# Self-Test: An Antibody Fv Against a Bacterial DUF433 Domain

Target, a bacterial DUF433 domain-containing protein: MVIPEELKEVLAAQPEIISGAVRFKGTRVPVQALLDTLGHGLPVSDFLEGFPDVTAEQALAVVQWQQNVARQTFGLELVA
Starting antibody, heavy (VH) then light (VL) chain: VH: QVQLTESGPGLVAPSQSLSITCTVSGFSLTDHQVHWVRQPPGKGLEWLVVIQADGSTTYNSALKSRLSISKDNSKSQVFLKMNSLQTDDTAMYYCARGNTFDYWGQGTTLTVSS VL: DIELTQSPATLSVTPGDSVSLSCRASQSVRDVLHWYQQKSHESPRLLIKYASRLASGIPSRFSGSGSGTDFTLSINSVETEDFGMYFCQQALKSPYTFGGGTKLEIK

Here is the predicted structure of the unmutated complex.
């Protein structure tokens, strides 16, 4: 439900769109679609090919955020 | 079959405005983003703007003050307006679909000349 | 803005030759780089997406490689219909910039 502050420019959620699921802003593509692709060991470019209305900037912002969450958890230096 | 077709005025005087239309078929504007790209005669390609499925827009910052994009989903049309035209705005103007530009229109020529 | 530098500007070959066209980005674009062909008086046509993925309907003699800043489009055994302009484009960060192009011409 909560969209991280650093992702508010690329993600959105409204009750009337996909029952309030978190989606890429400007599209009807849920963020779960990216996460599922990555969870299957597939690259971001597979996701972008399958969901051509999502921009690389939007998808990569989520990837970078996910990377930094993991880095913070392990006490590692964050990437910009 | 997916098709995009541009239409525009052809010849416009300097300082006036361009209005061109991209008419699409074979897909819905509620499902796909559409970009505008231009190509001056004998030169390379310059990306101008995108309108996404929900109407969100991103402009080339170098041209943002002069560009406006909109669409009418029910008419399957995307509209580009450019103000304050100069002779170096002379180019072929294309619309293209998706984040990979997998389909392009045939283009419409704009000549800016007195 | 991310600059894309294509080389060579012109490549003169005989049909049947194999060739490689270079595209270099001023900063990493990861694999978000696409290649287009443009024949005289035609609109661009998508050839390669995401650096290495062949677009629908494109002959297998075309291939792409690279990541980060250095990319290559390869044409194995050039055919007469392959002559024309080739552009790379990055779609990682707006403005989505194009390279200046490589002209593939008959020797």
């Amino acid at each position: 439900m909560v969209i991280p502050e650093e992702l508010k420019e690329v993600l959105a959620a409204q009750p009337e769109i996909i029952s309030g699921a978190v989606r890429f802003k400007g599209t009807r593509v849920p963020v779960q679609a990216l996460l599922d692709t990555l969870g299957h060991g597939l690259p971001v470019s597979d996701f972008l090919e399958g969901f051509p209305d999502v921009t690389a900037e939007q998808a990569l912002a989520v990837v970078q955020w996910q990377q930094n969450v993991a880095r913070q958890t392990f006490g590692l230096e964050l990437v910009a | 079959q997916v098709q995009l077709t541009e239409s525009g005025p052809g010849l416009v005087a300097p300082s006036q405005s361009l209005s061109i239309t991209c008419t699409v078929s074979g897909f819905s504007l509620t499902d796909h983003q559409v970009h505008w790209v231009r190509q001056p005669p004998g030169k390379g390609l310059e990306w101008l703007v995108v309108i996404q499925a929900d109407g969100s827009t991103t402009y080339n910052s170098a041209l943002k003050s002069r560009l406006s994009i909109s669409k009418d989903n029910s008419k399957s049309q995307v509209f580009l307006k450019m103000n304050s035209l100069q002779t170096d705005d002379t180019a072929m103007y294309y619309c293209a679909r998706g984040n990979t530009f997998d389909y392009w229109g045939q283009g419409t020529t704009l000549t800016v000349s007195s | 803005d991310i600059e894309l530098t294509q080389s060579p500007a012109t490549l003169s070959v005989t049909p049947g030759d194999s060739v490689s066209l270079s595209c270099r980005a001023s900063q990493s674009v990861r694999d978000v780089l696409h290649w287009y062909q443009q024949k005289s008086h035609e609109s661009p046509r998508l050839l390669i997406k995401y650096a290495s993925r062949l677009a629908s309907g494109i002959p297998s003699r075309f291939s792409g490689s690279g990541s980060g800043t250095d990319f290559t489009l390869s044409i194995n055994s050039v055919e007469t219909e392959d002559f024309g302009m080739y552009f790379c484009q990055q779609a990682l960060k707006s403005p989505y910039t194009f390279g200046g192009g490589t002209k593939l011409e008959i020797k």

## The site

Residues are numbered sequentially along each chain. All structures and shifts in binding here are computed; none is measured.

The target offers two surfaces. One is made of loops: K25 to R28, and P52 to T55. The other is mostly helical: S45, D46, L48 and E49, then A56, E57, Q58 and L60. The heavy chain covers the loops. Its Q33, Q52 and A53 bond to D53, D54 bonds to G26, and N99 bonds to backbone along L48, P52 and V54. The light chain covers the helices. K49 and R53 pair with acids, D31 bonds to S45, and R30 and L92 lie against L60.

Each step is tried on the incumbent, the best design so far.

## Step 1: heavy A to N at position 53, light Y to W at position 96

Q: Heavy A53 makes a backbone hydrogen bond to target D53, while light Y96 sits near T55 and E57 with little contact. Which direction does the affinity for the target move with these two edits?

A: Downward, by prediction, so the starting design stays the incumbent. Neither new side chain is placed reliably in the model, so the contacts don't explain the drop.

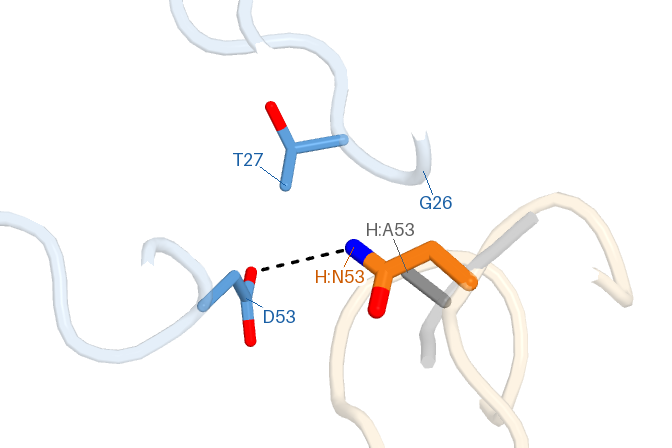
Heavy A to N at position 53 near target G26, T27 and D53, with the old side chain gray, the new one orange and the target blue. Throughout, dashed lines are the polar contacts of just the one model drawn; a bond that most other predictions lack is treated as absent in the text.

## Step 2: heavy N to E at position 99, light Y to F at position 96

Q: Heavy N99 uses its side chain to bond to the backbone of L48, P52 and V54, and also pairs backbone to backbone with P52. Light Y96 is again the lightly placed tyrosine. Are these edits expected to be affinity-enhancing or affinity-reducing?

A: Expected to be reducing; the incumbent is unchanged. The new residues have no dependable position. A negative E so near the acid D53 may be unwelcome, but that is only an inference, and the light edit could share the blame.

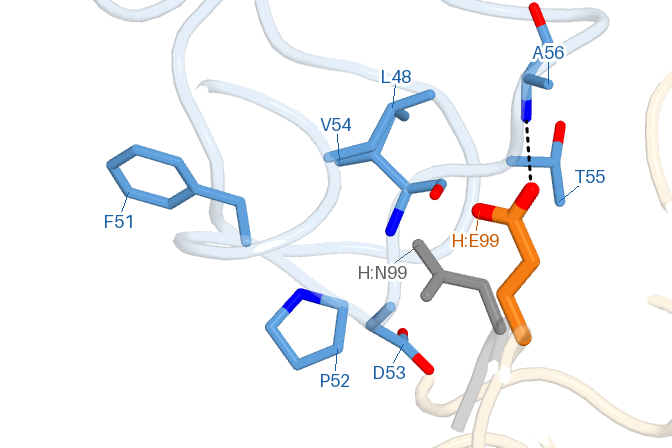
Heavy N to E at position 99, with target L48, F51, P52, D53, V54, T55 and A56.

## Step 3: light K to R at position 49, light Y to H at position 96

Q: Light K49 forms a salt bridge with target E49, and Y96 is as before. After these edits, how well does this binder bind?

A: Probably less well than before, so both edits are dropped. R keeps the positive charge of K, so charge alone doesn't account for the loss, and the model gives no trustworthy placement for either residue.

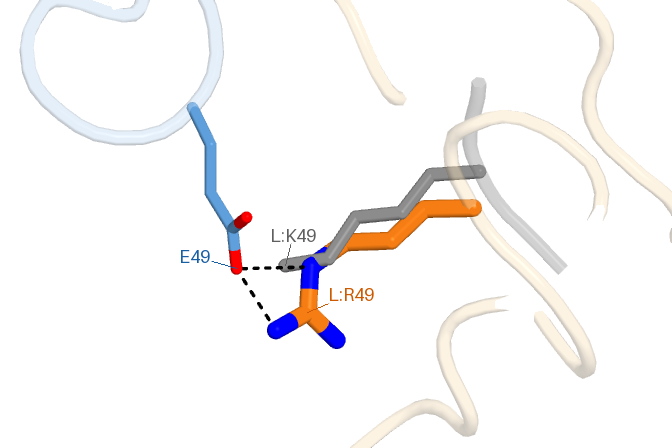
Light K to R at position 49, with target E49.

## Step 4: light R to L at position 30, light L to V at position 92

Q: Light R30 and L92 both rest against target L60. Which direction does the affinity for the target move when both are edited?

A: Upward, by prediction, and both edits are carried forward. L30 and V92 still touch L60, and heavy Q52 gains a bond to Q58. A likely reason is that greasy L suits greasy L60 better than charged R does, though the two edits aren't separated.

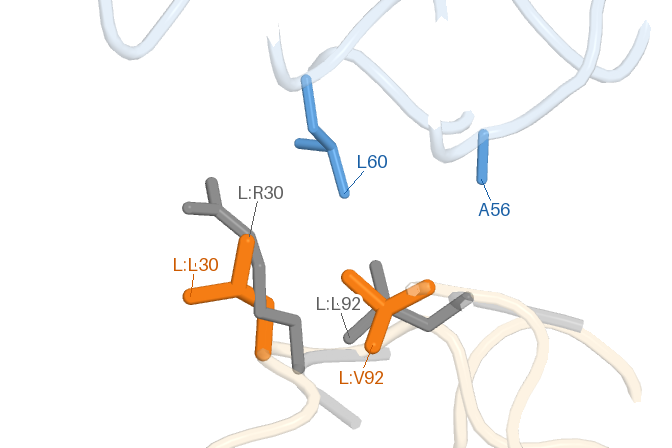
Light R to L at position 30 and L to V at position 92, with target A56 and L60.

## Step 5: heavy H to N at position 32, light A to L at position 91

Q: Heavy H32 lies near target P52 and D53, and light A91 near A56 and E57, neither with much contact. Is this pair expected to be affinity-enhancing or affinity-reducing?

A: Expected to be neither, so the incumbent stays. N32 remains near D53 and L91 near A56, both still at the margin, which fits the lack of change.

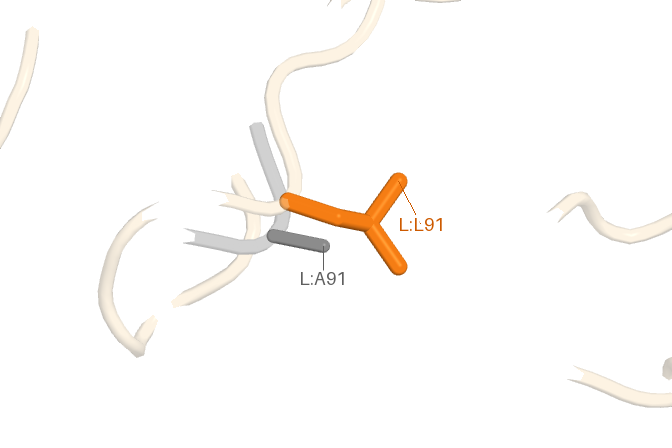
Light A to L at position 91, with no target residue close enough to be drawn.

## Step 6: heavy G to I at position 98

Q: Heavy G98 has no side chain and only grazes target P52. After an edit to I, how well does this binder bind?

A: Probably much better than before, and I98 is carried forward. It now lies firmly against P52. Around it, H32 bonds to D53 and Q52 shifts onto G26, while Q52 gives up its bonds to D53 and Q58, and A53 its bond to D53. The likely gain is greasy contact between I and P52, and this edit stands alone.

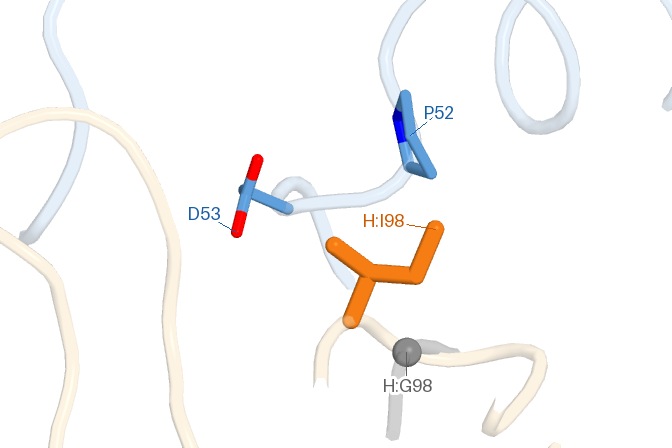
Heavy G to I at position 98, with target P52 and D53.

## Step 7: heavy Q to A at position 33, heavy I to H at position 98

Q: Heavy Q33 holds target D53 through both its backbone and its side chain, and I98 covers P52. Which direction does the affinity for the target move with these edits?

A: Sharply downward, by prediction; Q33 and I98 stay. A33 keeps only the backbone bond to D53. H98 still touches P52, and N99 gains a bond to the backbone of D53 but leaves T55. The loss probably reflects a missing polar side chain, a less greasy residue at 98, or both.

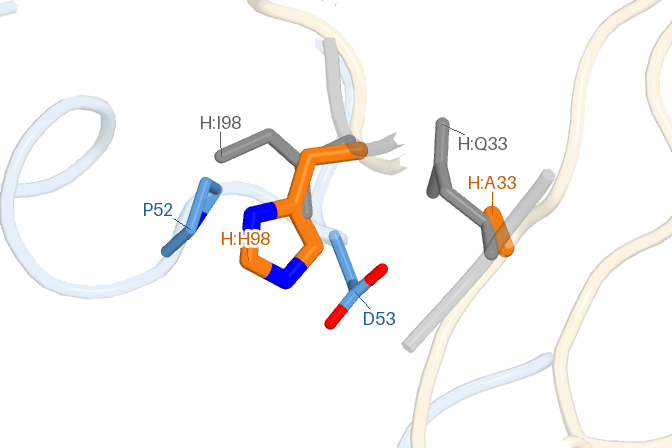
Heavy Q to A at position 33 and I to H at position 98, with target P52 and D53.

## Step 8: light R to G at position 53, light Y to L at position 96

Q: Light R53 forms salt bridges with target D46 and E49 and bonds to S45. In the incumbent, Y96 bonds to E57 and lies against it. Are these edits expected to be affinity-enhancing or affinity-reducing?

A: Expected to be strongly reducing, so neither is kept. Neither new residue holds a lasting contact with the target. V92 gains A56, but Y50 loses S45. Removing a positive charge that faces two acids is a likely cause, though losing Y96 may matter too.

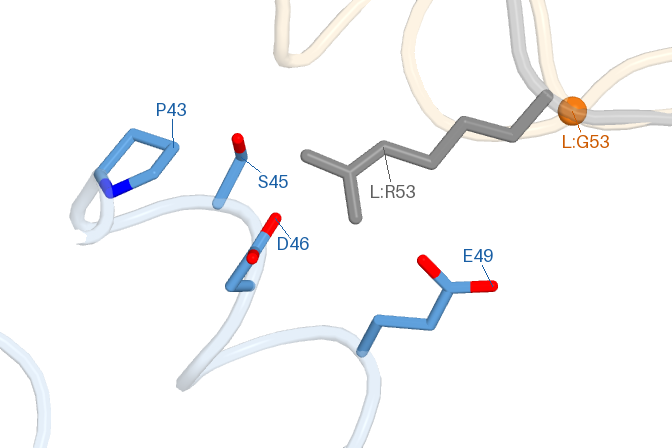
Light R to G at position 53, with target P43, S45, D46 and E49.

## Step 9: light R to E at position 53

Q: The same R53 is now edited alone, to a residue of opposite charge. After this edit, how well does this binder bind?

A: Probably far less well than before; R53 stays. E53 lies against target E49, negative beside negative. Repulsion in place of two salt bridges is the likely reason, and here no second edit clouds the result.

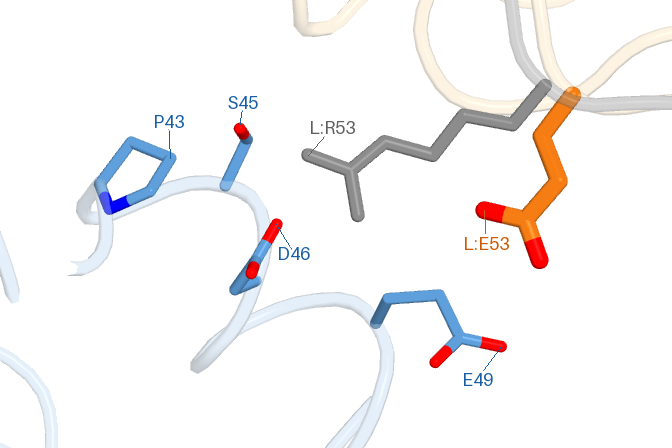
Light R to E at position 53, with target P43, S45, D46 and E49.

## Step 10: light L to W at position 30

Q: Light L30, carried since step 4, rests against target L60. Which direction does the affinity for the target move when it becomes W?

A: Downward, by prediction, so L30 stays. W30 still touches L60 and K93 gains E57, but S94 loses its side-chain bond to E57 and Y96 its contact there. The larger ring may disturb these neighbors.

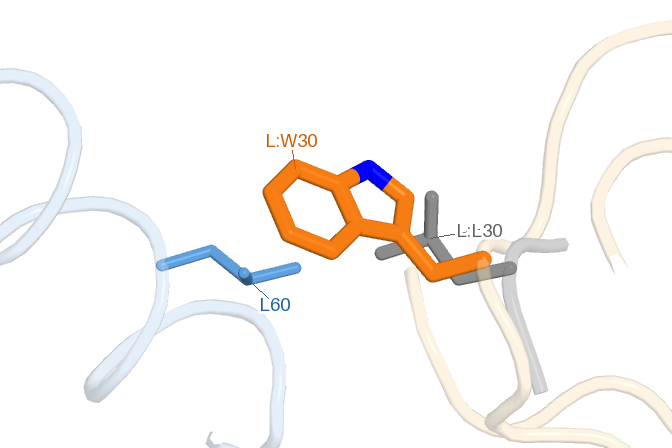
Light L to W at position 30, with target L60.

## Step 11: heavy A to H at position 53, light V to K at position 92

Q: Heavy A53 now pairs backbone to backbone with target G26, and light V92 sits loosely near A56, E57 and L60. Is this pair expected to be affinity-enhancing or affinity-reducing?

A: Expected to be reducing; the incumbent stands. Yet H53 gains much: side-chain bonds to the backbone of G26 and T27, and contact with R28. T30 also bonds to R28, and K92 lies on L60. Against that, N99 loses its packing on P52 and Y50 its bond to the backbone of L48. Charged K is probably a poor partner for greasy L60, but the edits can't be told apart.

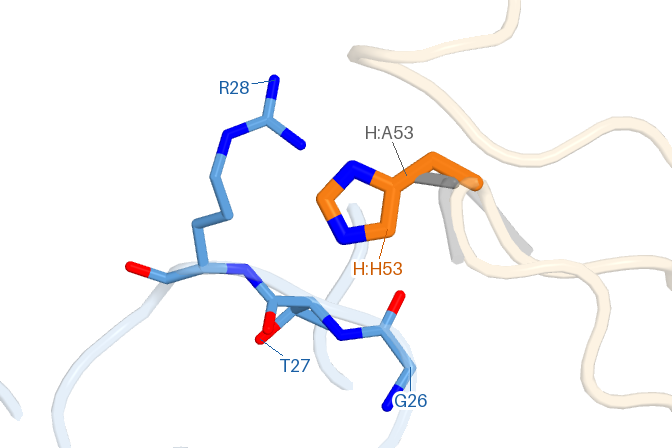
Heavy A to H at position 53, with target G26, T27 and R28.

## Step 12: heavy Q to T at position 33, heavy A to I at position 53

Q: Heavy Q33 grips target D53 by backbone and side chain, and A53 pairs with the backbone of G26. After both edits, how well does this binder bind?

A: Probably better than before, and both edits are carried forward. T33 keeps a backbone bond to D53 and adds one from its side chain. I53 lies against T27, and N99 reaches D53 while leaving T55. D54 loses its bond to G26 but, as the gain suggests, that is affordable. A short polar T still suits D53, and I probably adds greasy contact; their shares are unknown.

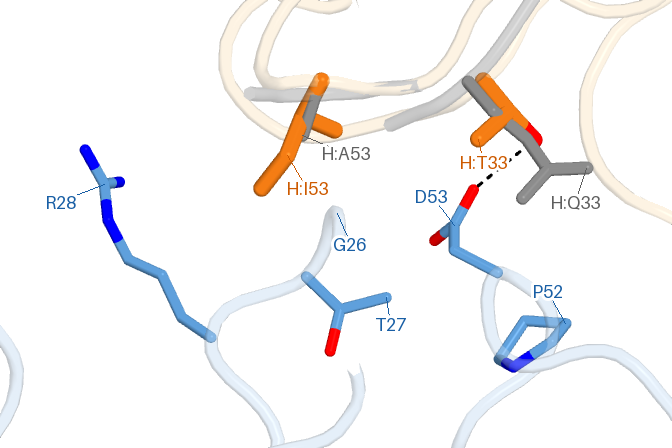
Heavy Q to T at position 33 and A to I at position 53, with target G26, T27, R28, P52 and D53.

## Step 13: light D to E at position 31, light Y to R at position 50

Q: Light D31 bonds to target S45. Y50 covers S45, L48 and E49 and bonds to the backbone of L48. Which direction does the affinity for the target move with these edits?

A: Downward, by prediction, so both revert. E31 keeps the S45 bond, and R50 even gains a salt bridge with E49. But R53 loses its own salt bridge with E49, K49 loses contact there, and heavy N99 leaves P52. Three positive residues probably compete for one acid.

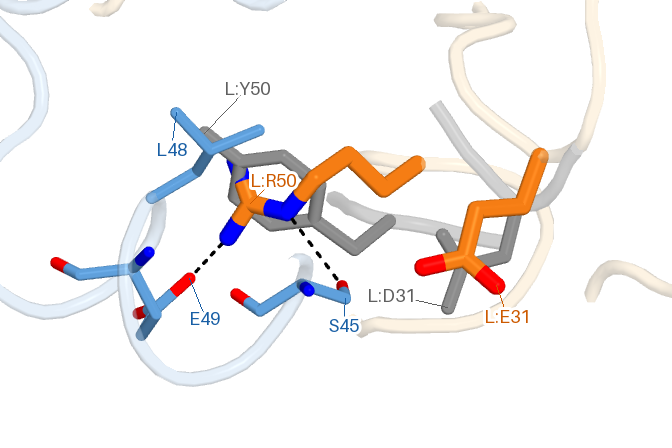
Light Y to R at position 50 and D to E at position 31, with target S45, L48 and E49.

## Step 14: heavy Q to M at position 52, heavy S to T at position 56

Q: Heavy Q52 lies against target G26, and S56 sits at its edge. Are these edits expected to be affinity-enhancing or affinity-reducing?

A: Expected to be neither; the incumbent is kept. M52 and T56 hold much the same places near G26, and D54 regains a bond to its backbone. Similar contacts fit a similar result.

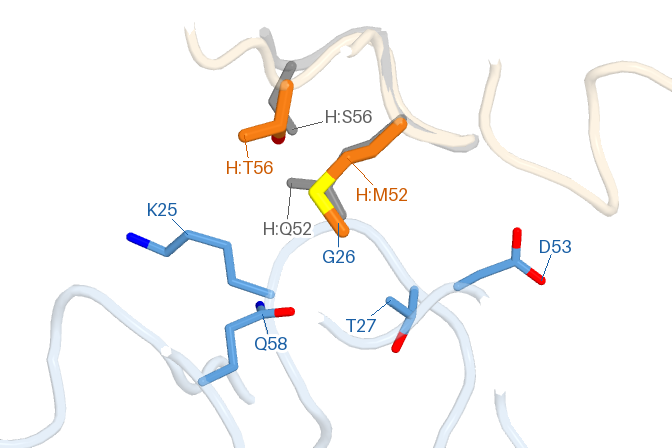
Heavy Q to M at position 52 and S to T at position 56, with target K25, G26, T27, D53 and Q58.

## Step 15: heavy T to G at position 33, heavy D to G at position 54

Q: Heavy T33 bonds to target D53 through backbone and side chain, and D54 lies against G26. After both become G, how well does this binder bind?

A: Probably far less well than before, so T33 and D54 stay. G33 keeps the backbone bond alone, and G54 hardly meets G26. N99 gains a bond to the backbone of D53, which doesn't make up for it. The likely cause is the loss of two side chains at once.

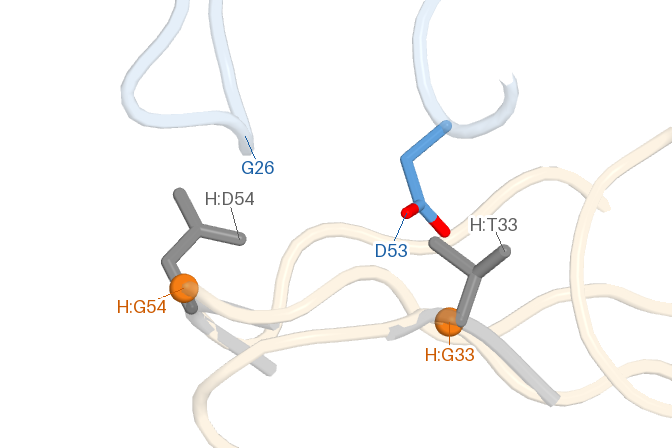
Heavy T to G at position 33 and D to G at position 54, with target G26 and D53.

## Step 16: heavy D to R at position 31, light S to T at position 94

Q: Heavy D31 sits loosely near target R28 and D53. Light S94 bonds to E57 by backbone and side chain. Which direction does the affinity for the target move with these edits?

A: Downward, by prediction; neither is kept. R31 sets positive against positive R28. T94 keeps only the backbone bond, and Y96 lets go of E57. Charge repulsion is a plausible part of the loss, with the changes around E57 another.

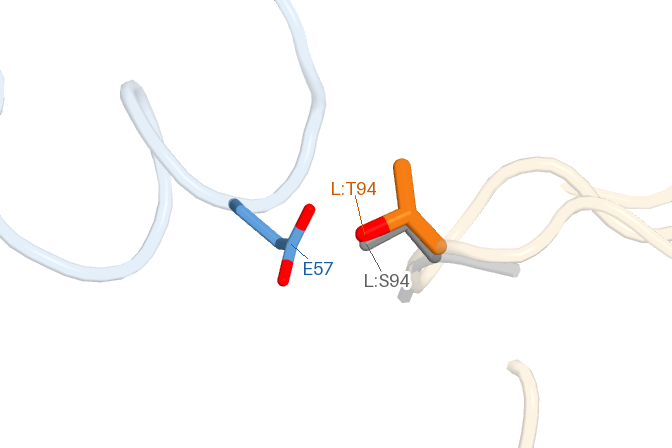
Light S to T at position 94, with target E57.

## Step 17: light V to A at position 32, light S to L at position 94

Q: Light V32 lies against target A56, and S94 bonds to E57 as before. Is this pair expected to be affinity-enhancing or affinity-reducing?

A: Expected to be reducing, so the incumbent holds. A32 scarcely reaches A56, and L94 has neither bond to E57. V92 pairs with the backbone of E57 instead, but Y50 loses the backbone of L48, and N99 trades P52 and D53 for T55. A greasy L is probably a poor match for acidic E57.

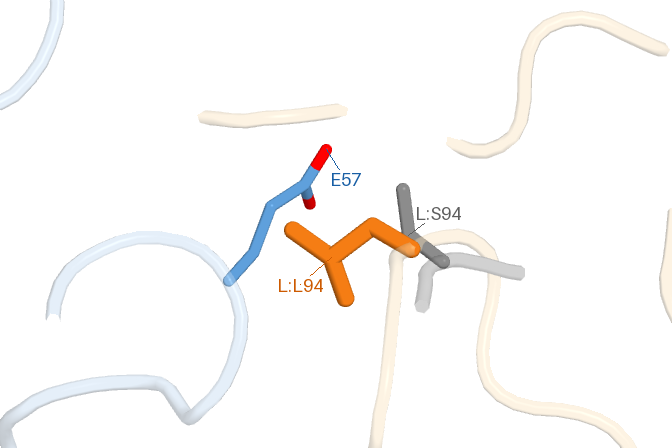
Light S to L at position 94, with target E57.

## The final design

The best design is the incumbent from step 12. It carries light L30 and V92 and heavy I98, T33 and I53, and is predicted to bind far better than the start.

Final antibody, heavy then light chain: VH: QVQLTESGPGLVAPSQSLSITCTVSGFSLTDHTVHWVRQPPGKGLEWLVVIQIDGSTTYNSALKSRLSISKDNSKSQVFLKMNSLQTDDTAMYYCARINTFDYWGQGTTLTVSS VL: DIELTQSPATLSVTPGDSVSLSCRASQSVLDVLHWYQQKSHESPRLLIKYASRLASGIPSRFSGSGSGTDFTLSINSVETEDFGMYFCQQAVKSPYTFGGGTKLEIK

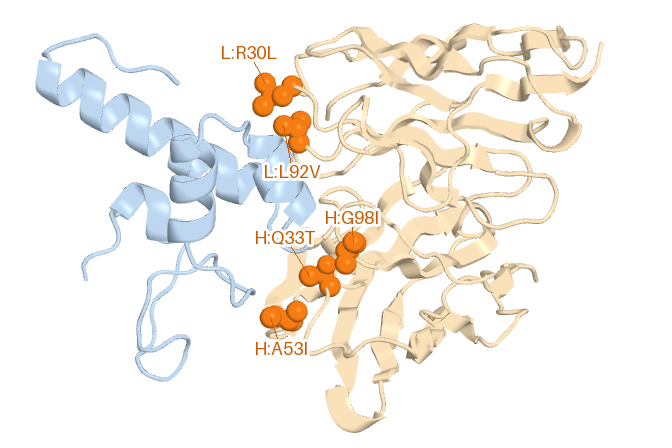
The whole final complex, with the target pale blue, the binder pale orange and the side chains that differ from the start as orange spheres.

## What this target wants from a binder

On the loops, the predictions favor a greasy side chain at heavy 98 against P52; this is the clearest gain, since G to I was tried alone. Heavy 33 seems to need a polar side chain for D53: Q and T serve, while A and G coincide with large losses, always beside another edit. At heavy 53, I does well alongside T33, whereas N and H appear in weaker pairs. Keeping N at heavy 99 and D at heavy 54 looks prudent, though neither was tested alone.

On the helices, light 53 should be positive, facing D46 and E49; E there is clearly unfavorable, tested alone. K at light 49 serves E49, and even R came out worse, in a pair. Light 30 favors L against L60, over bulky W and probably over R. Light 96 is best left as Y, since W, F, H and L all fall in losing pairs, and S at light 94 looks best for E57.

What to avoid is negative charge near D46 and E49, extra positive charge crowding E49 or nearing R28, and the loss of side chains that reach D53. More contacts don't guarantee a better prediction, as H at heavy 53 and R at light 50 show.